The target, a YqcC-like domain-containing protein: MKLLLVELKQQLKKYSLWQQHAPDAAALSSQQPFAVDTLEPQEWLQWIFIARMESLIEAGGDTPKGFEITPYFEEVWKLRPELAEVLTVLKQIDEAAK

The starting design, a 68-residue minibinder: SMSLFELADELAAKFKRSGDIDDFILGPGQLSAEFSRRLDAMTSEADAEELRREFLEAIARSNRLAAQ

Folding the sequences together gives this model.
């Protein structure tokens, strides 16, 4: 999982999807799945998914299992075929989370 | 079988917000995993498109019910 998160960050940076400044605390506190009301898909990846997963790894804990995030990103990025490399990494993350 | 709306509500109730990572990742991730399984089982493009619409609507709707 750790190396896949490093690769995901590199891919987000490659496509100019990586942000230097966090969204507002209200946006990060969204009650909707994937924060779909307040965050762009890449913002959920950076500020929710990657941040939380890396925090768990740094604490020496196991990462959560039994989820898939790629199907959401395939839908919201279906008109952005240039992001295929990002989807490839997300598929690897989903496989590792089995 | 349970609709994606019903599943989203069930997952929101199961993973109530507590500051726990499970609420932010497992809830949405299990919903999207079930969407993928059902989408793979579809045999018509019309059914697949309806399921995609249902998935996005379930995402937009479910969190209001969980916040009650």
């Amino acid at each position: 999982m750790k190396l896949l998160l490093v690769e995901l960050k590199q891919q987000l940076k490659k496509y100019s999807l990586w942000q230097q400044h966090a969204p507002d605390a209200a946006a990060l506190s969204s009650q909707q799945p994937f924060a779909v009301d307040t965050l762009e898909p890449q913002e959920w990846l950076q500020w929710i998914f990657i941040a939380r997963m890396e925090s768990l790894i740094e604490a020496g804990g196991d990462t959560p299992k039994g989820f898939e995030i790629t199907p959401y990103f395939e839908e919201v990025w279906k008109l952005r075929p240039e992001l295929a490399e990002v989807l490839t990494v997300l598929k690897q993350i989903d496989e590792a989370a089995k | 079988s349970m609709s994606l709306f019903e599943l989203a509500d069930e997952l929101a109730a199961k993973f109530k917000r507590s500051g726990d990572i499970d609420d932010f990742i497992l809830g949405p991730g299990q919903l999207s995993a079930e969407f993928s399984r059902r989408l793979d089982a579809m045999t018509s493009e019309a059914d697949a498109e309806e399921l995609r619409r249902e998935f996005l609507e379930a995402i937009a709707r479910s969190n209001r019910l969980a916040a009650q």

The site combined helices and loops of the target. From the binder's second helix, I21, F24 and I25 lay against a largely nonpolar surface around target I48, F49, R52 and L56, while L26 and P28 rested on loops. Binder G29 and S32 hydrogen-bonded to the backbone of target E68, and binder F35 and S36 met target P71. From the third helix, F55 and I59 covered target Y72, and the binder's own R52 formed a salt bridge with target E75.

All structures and binding outcomes here are predictions, with no experimental measurements behind them. Each variant was made from the best design so far and compared with it.

## Variant 1: S32G

Computationally, the binder carrying S32G bound far less favorably than the starting design. The second-helix serine had touched target F34 and hydrogen-bonded to the target backbone at E68, whereas the glycine variant could not be placed reliably. Glycine has no hydroxyl and tends to loosen helices, and either could explain the loss.

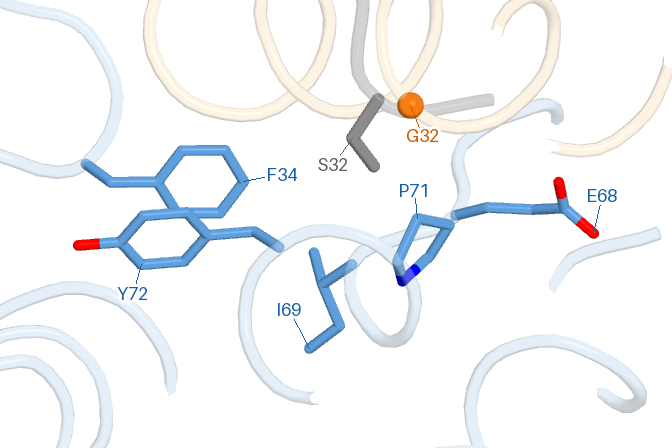
S32G near target F34, E68, P71 and Y72, with the old side chain in gray, the new one in orange and target residues in blue. Each close-up shows one of several predicted models, with close polar atoms joined by dashes; only those that persist from model to model count as bonds in the text.

## Variant 2: L26Y

With L26Y, the binder's engagement with the target was predicted to be severely impaired. Leucine had reached from the second helix to target loop residues P64 and F67. Tyrosine only grazed target K65 and F67, and binder I25 also lost its hold on F67. A broad, rigid ring probably fitted this loop poorly.

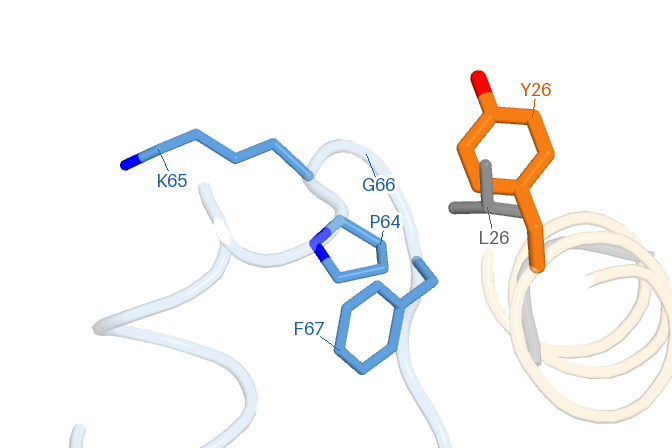
L26Y beside target P64, K65, G66 and F67.

## Variant 3: I59V

According to the structural model, I59V left binding essentially unaffected. This third-helix isoleucine had touched target P33, F34, V36 and Y72, of which the shorter valine kept only V36. A new hydrogen bond from binder S62 to target Q32 may have compensated. The starting design remained the best design so far.

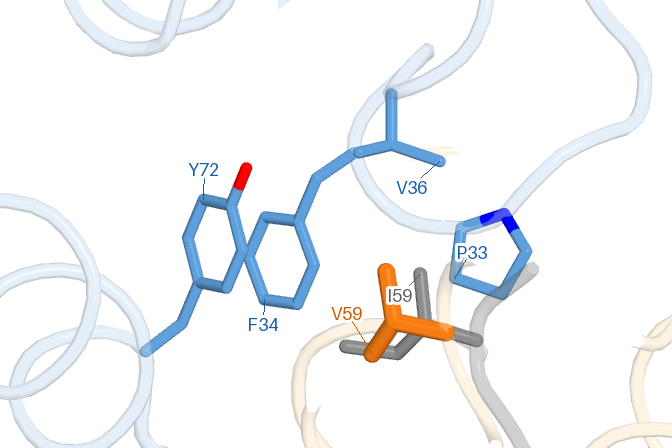
I59V with target P33, F34, V36 and Y72.

## Variant 4: L26H

The predicted effect of L26H was much weaker binding. Where leucine had rested against target P64 and F67, histidine left the binder without a dependable bound arrangement. Like tyrosine, it put a flat ring with polar atoms in place of an aliphatic chain, which suggested a similar mismatch.

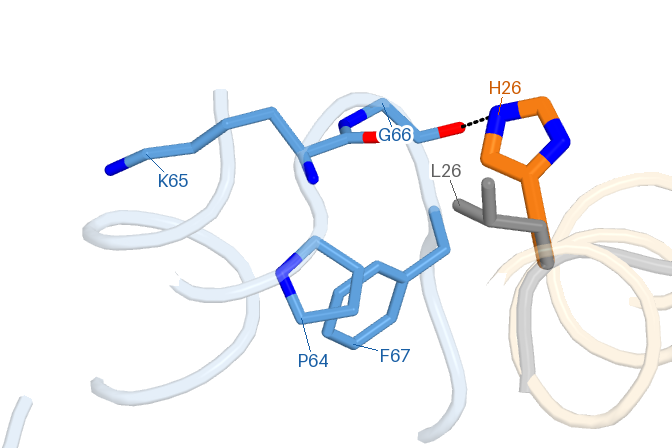
L26H beside the target loop from P64 to F67.

## Variant 5: S32L

In the computation, the binder carrying S32L bound much less favorably than the starting design. Its position on the target became uncertain. Leucine's side chain could not reproduce serine's hydrogen bond to target E68, and its bulk may have crowded the close approach of the two backbones. Together with glycine, it pointed to a need for a small hydrogen-bonding residue.

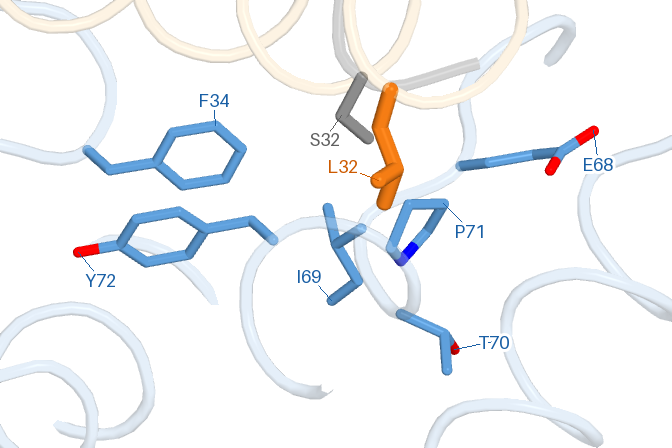
S32L laid onto the earlier design's pose, among target F34, E68, I69, P71 and Y72.

## Variant 6: F35N

Once the binder took on F35N, its engagement was expected to be greatly impaired. The second-helix phenylalanine had lain against target P71 and E75, and no trustworthy complex emerged with asparagine. Aromatic rings often sit well against proline, and a small polar amide probably could not replace that surface.

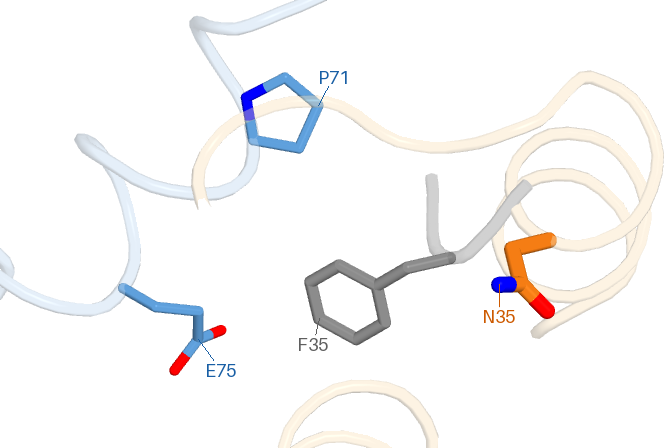
F35N superimposed on the earlier design's pose, with target P71 and E75.

## Variant 7: P28F

According to the structural model, P28F greatly increased binding. Proline, in the second helix, had touched target loop residues P33 and F34. The binder now shifted, and phenylalanine met target W44, I69 and Y72. Binder D22 gained a salt bridge to target R52 and binder F24 reached target V36 and W44, while binder I25 and S32 parted from target F67 and F34, respectively.

The ring plausibly filled a hydrophobic, aromatic recess beyond proline's reach. Removing a proline may also have relieved strain in the helix. P28F was carried forward in the new best design so far.

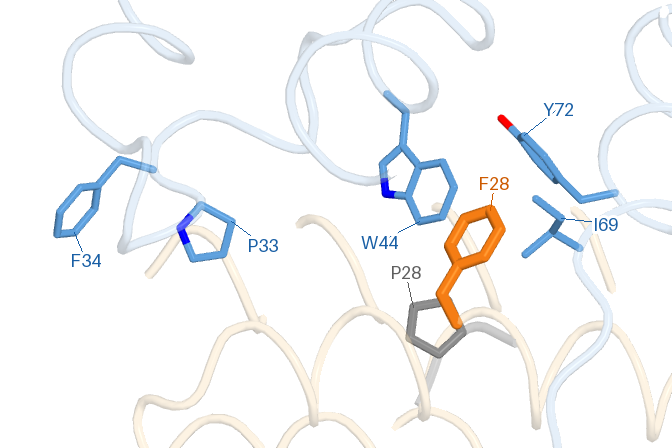
P28F with target P33, F34, W44, I69 and Y72.

## Variant 8: N63V

The computed effect of adding N63V to the P28F design was far weaker binding. Asparagine, late in the third helix, had contacted target V36 and D37. Valine touched target F34 instead, and binder F24 lost target V36. A branched nonpolar side chain may have suited the surroundings of the aspartate less well than an amide did.

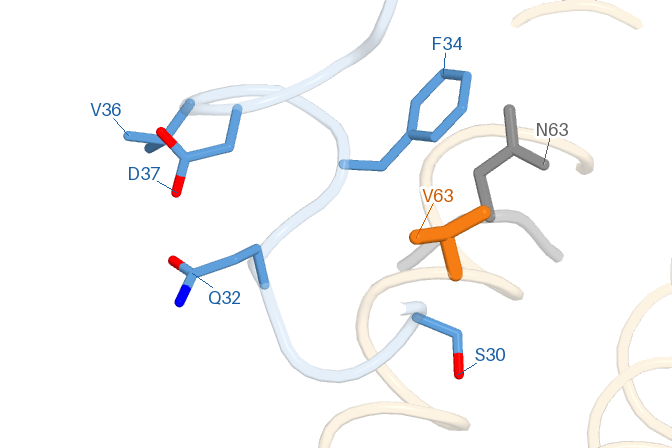
N63V near target Q32, F34, V36 and D37.

## Variant 9: N63Q

Computationally, the binder carrying N63Q bound comparably to the best design so far. Glutamine traded asparagine's contacts with target V36 and D37 for contact with T38 and a hydrogen bond to the backbone of L39. The longer amide apparently found equivalent partners, and the replacement was not kept.

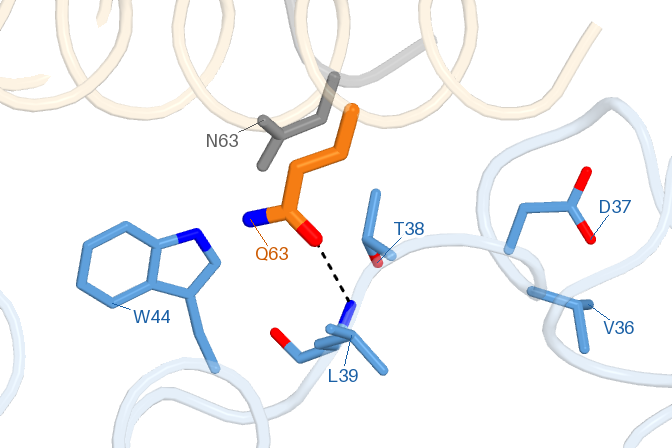
N63Q with target V36, D37, T38, L39 and W44.

## Variant 10: L56H

With L56H in the binder, engagement was predicted to be impaired. The third-helix leucine had leaned on target Y72 and E75, but histidine made no lasting contact, and binder F35 came away from target P71. Leucine's nonpolar bulk probably helped seat this part of the binder against the target helix.

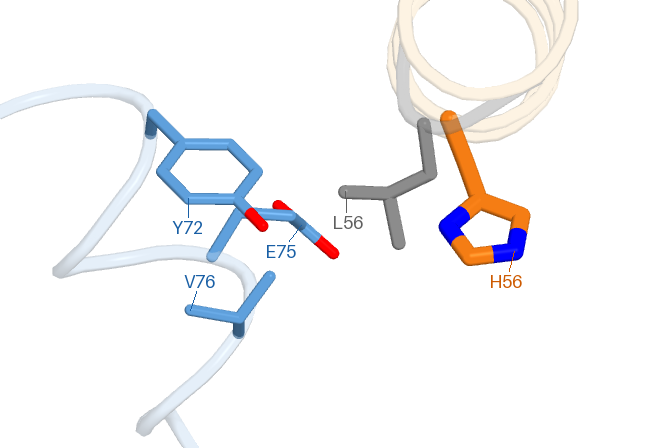
Binder replacement L56H near target Y72, E75 and V76.

## Variant 11: L26K

In the structural model, L26K left binding about the same, and it was not adopted. Lysine kept leucine's contact with target P64, though not with F67. Its flexible carbon chain could presumably lie along the loop where the tyrosine and histidine rings could not, so shape seemed to matter more here than charge.

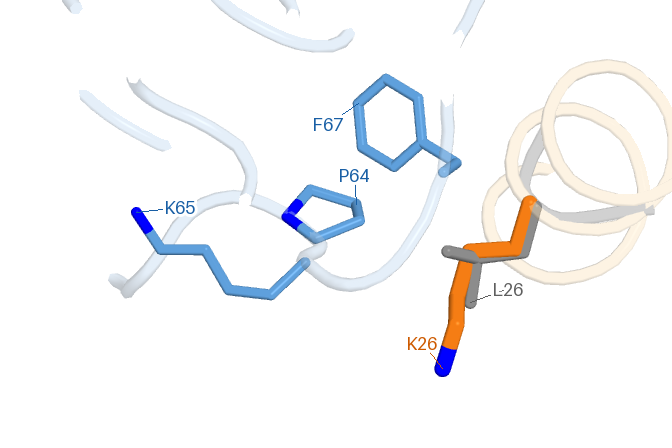
L26K beside target P64, K65 and F67.

## Variant 12: S44D

The expected effect of S44D was neither stronger nor weaker binding. This position lay in a binder loop, where neither serine nor aspartate had a persistent partner on the target. The added charge was probably too remote to matter, and serine stayed.

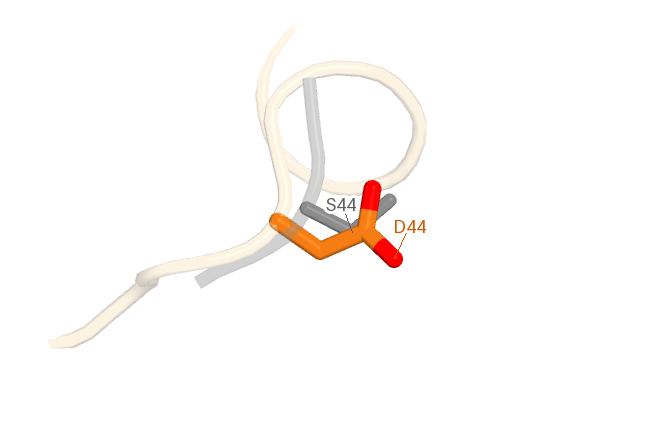
S44D, with no target residue close enough to be drawn.

## Variant 13: F35L

Computationally, the binder carrying F35L bound far less favorably than the best design so far. Phenylalanine had rested on target P71, which leucine only brushed. Binder F24 moved from target V36 to F34, and binder I59 left target Y72 for F34 and V36. Since both leucine and asparagine fared badly, the position seemed to need the ring's reach and flat face, beyond hydrophobicity alone.

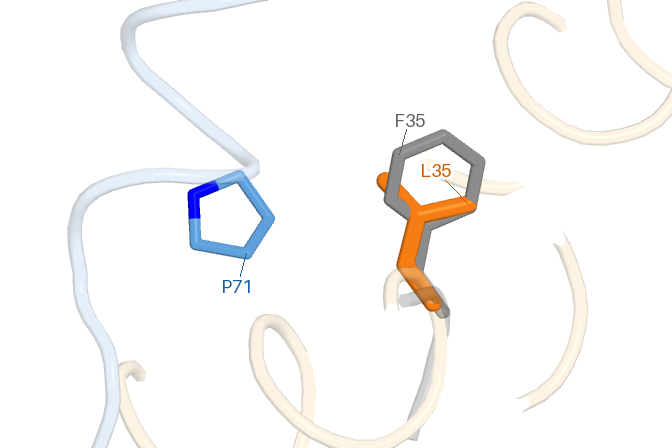
F35L next to target P71.

## Variant 14: S62F

When the binder took on S62F, its engagement was predicted to be enhanced. Neither serine nor phenylalanine at this third-helix position touched the target consistently. Elsewhere, binder F55 gained contact with target E75, while binder L56 lost that partner and binder F28 lost target I69. These contacts did not explain the improvement. S62F joined P28F in the best design so far.

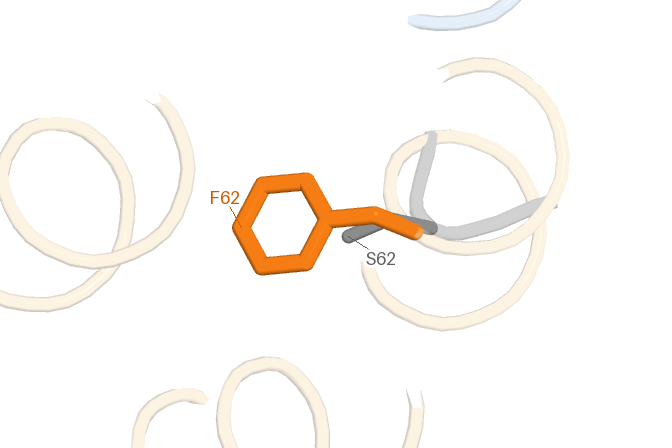
S62F, with no target residue near enough to appear.

## Variant 15: F55V

According to the structural model, F55V left binding of the P28F+S62F design largely unaffected. The third-helix ring had covered target Y72 and E75, whereas valine merely skimmed E75. Binder D22, however, gained target P64, and binder F28 gained target I69 and F73, possibly offsetting the loss. Phenylalanine was retained.

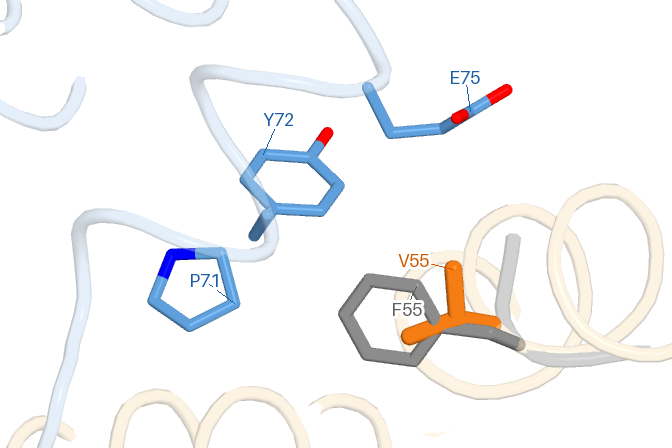
F55V with target P71, Y72 and E75.

## Variant 16: N63Q

The predicted effect of N63Q, now alongside S62F, was again neither stronger nor weaker binding. Glutamine kept asparagine's contact with target D37 and added a hydrogen bond to the backbone of target V36. Meanwhile, target E75 gained binder L56 but lost binder F35 and F55. The extra hydrogen bond brought no net benefit, so asparagine stayed.

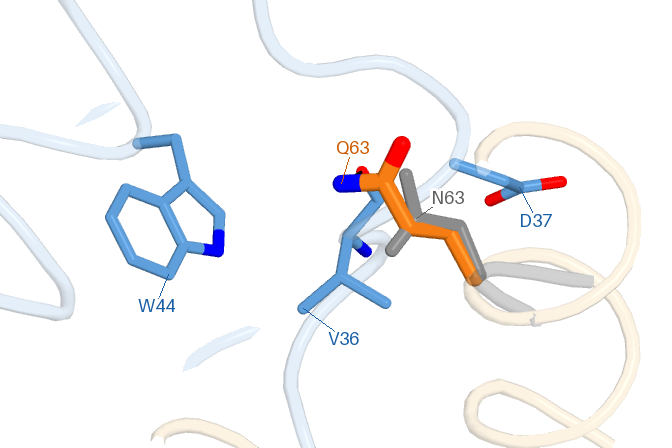
N63Q near target V36, D37 and W44.

## Variant 17: S32L

In the computation, the binder carrying S32L bound far less favorably than the P28F+S62F design. Serine by now hydrogen-bonded to the target backbone at both E68 and Y72, and leucine again gave no reliable placement. Gains elsewhere had apparently not relaxed the need for a small polar residue here.

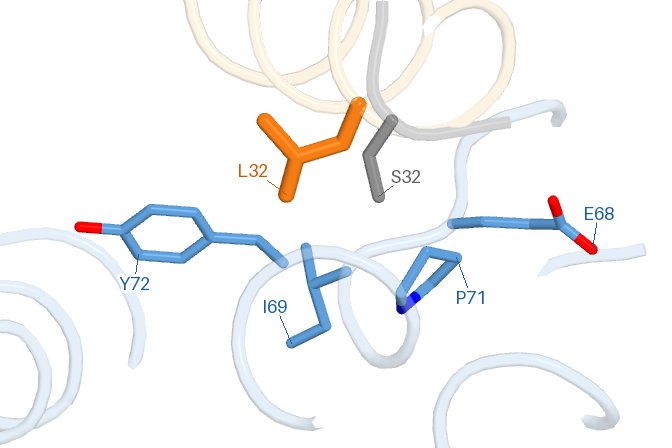
S32L among target E68, I69, P71 and Y72.

## Variant 18: S36K

With S36K, the binder's engagement was expected to be preserved. Lysine touched target P71 from the second helix, as serine had. Binder R64 gained contact with target D37, while binder L56 lost target Y72. The position seemed to have room for a long, flexible side chain, but the replacement was not carried forward.

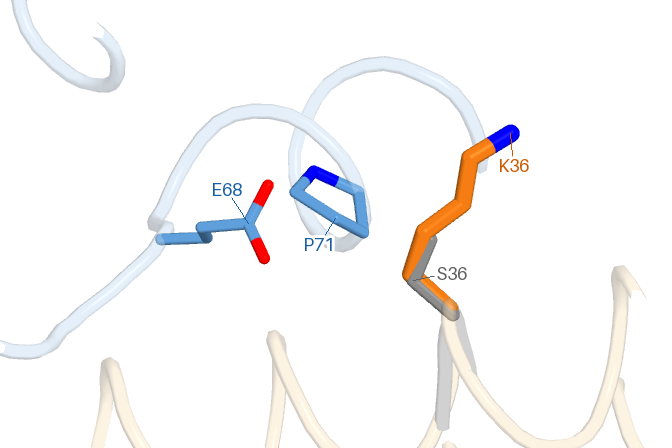
S36K beside target E68 and P71.

## The final design

The best design overall carried P28F+S62F. It was predicted to bind far better than the starting design, and its interface was modelled with confidence.

Its sequence: SMSLFELADELAAKFKRSGDIDDFILGFGQLSAEFSRRLDAMTSEADAEELRREFLEAIARFNRLAAQ

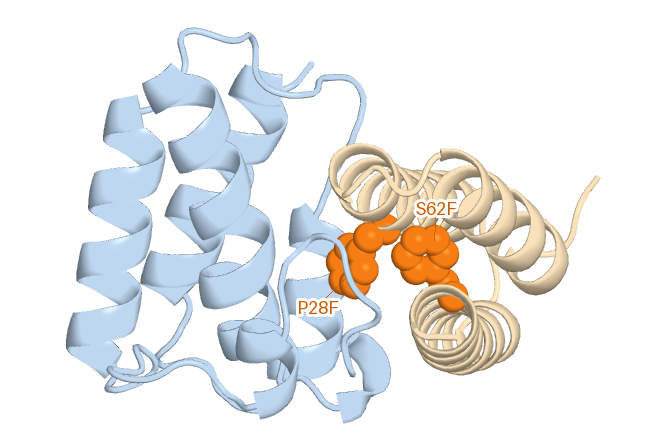
The whole final complex, with the target in pale blue, the binder in pale orange and the side chains changed by P28F+S62F as orange spheres.

## What this target wants from a binder

The predictions favored an interface carried by the binder's second helix. Serine at 32 hydrogen-bonded to the target backbone alongside binder G29, phenylalanine at 28 reached target W44 and Y72, and phenylalanine at 35 covered target P71. Binder F24 and I25 supplied further nonpolar contact, and binder D22 and R52 paired with target R52 and E75, respectively, although these supporting residues were never varied.

Around that core, the predictions favored leucine or lysine at binder position 26, leucine at 56 and an amide side chain at 63. Phenylalanine at 62 helped for reasons that remained unclear. Binder positions 36, 44, 55 and 59 each tolerated the one replacement tried.

The changes to avoid, on these predictions, were glycine or a bulky nonpolar residue at binder position 32, a return to proline at 28, loss of the aromatic ring at 35, tyrosine or histidine at 26, histidine at 56 and valine at 63.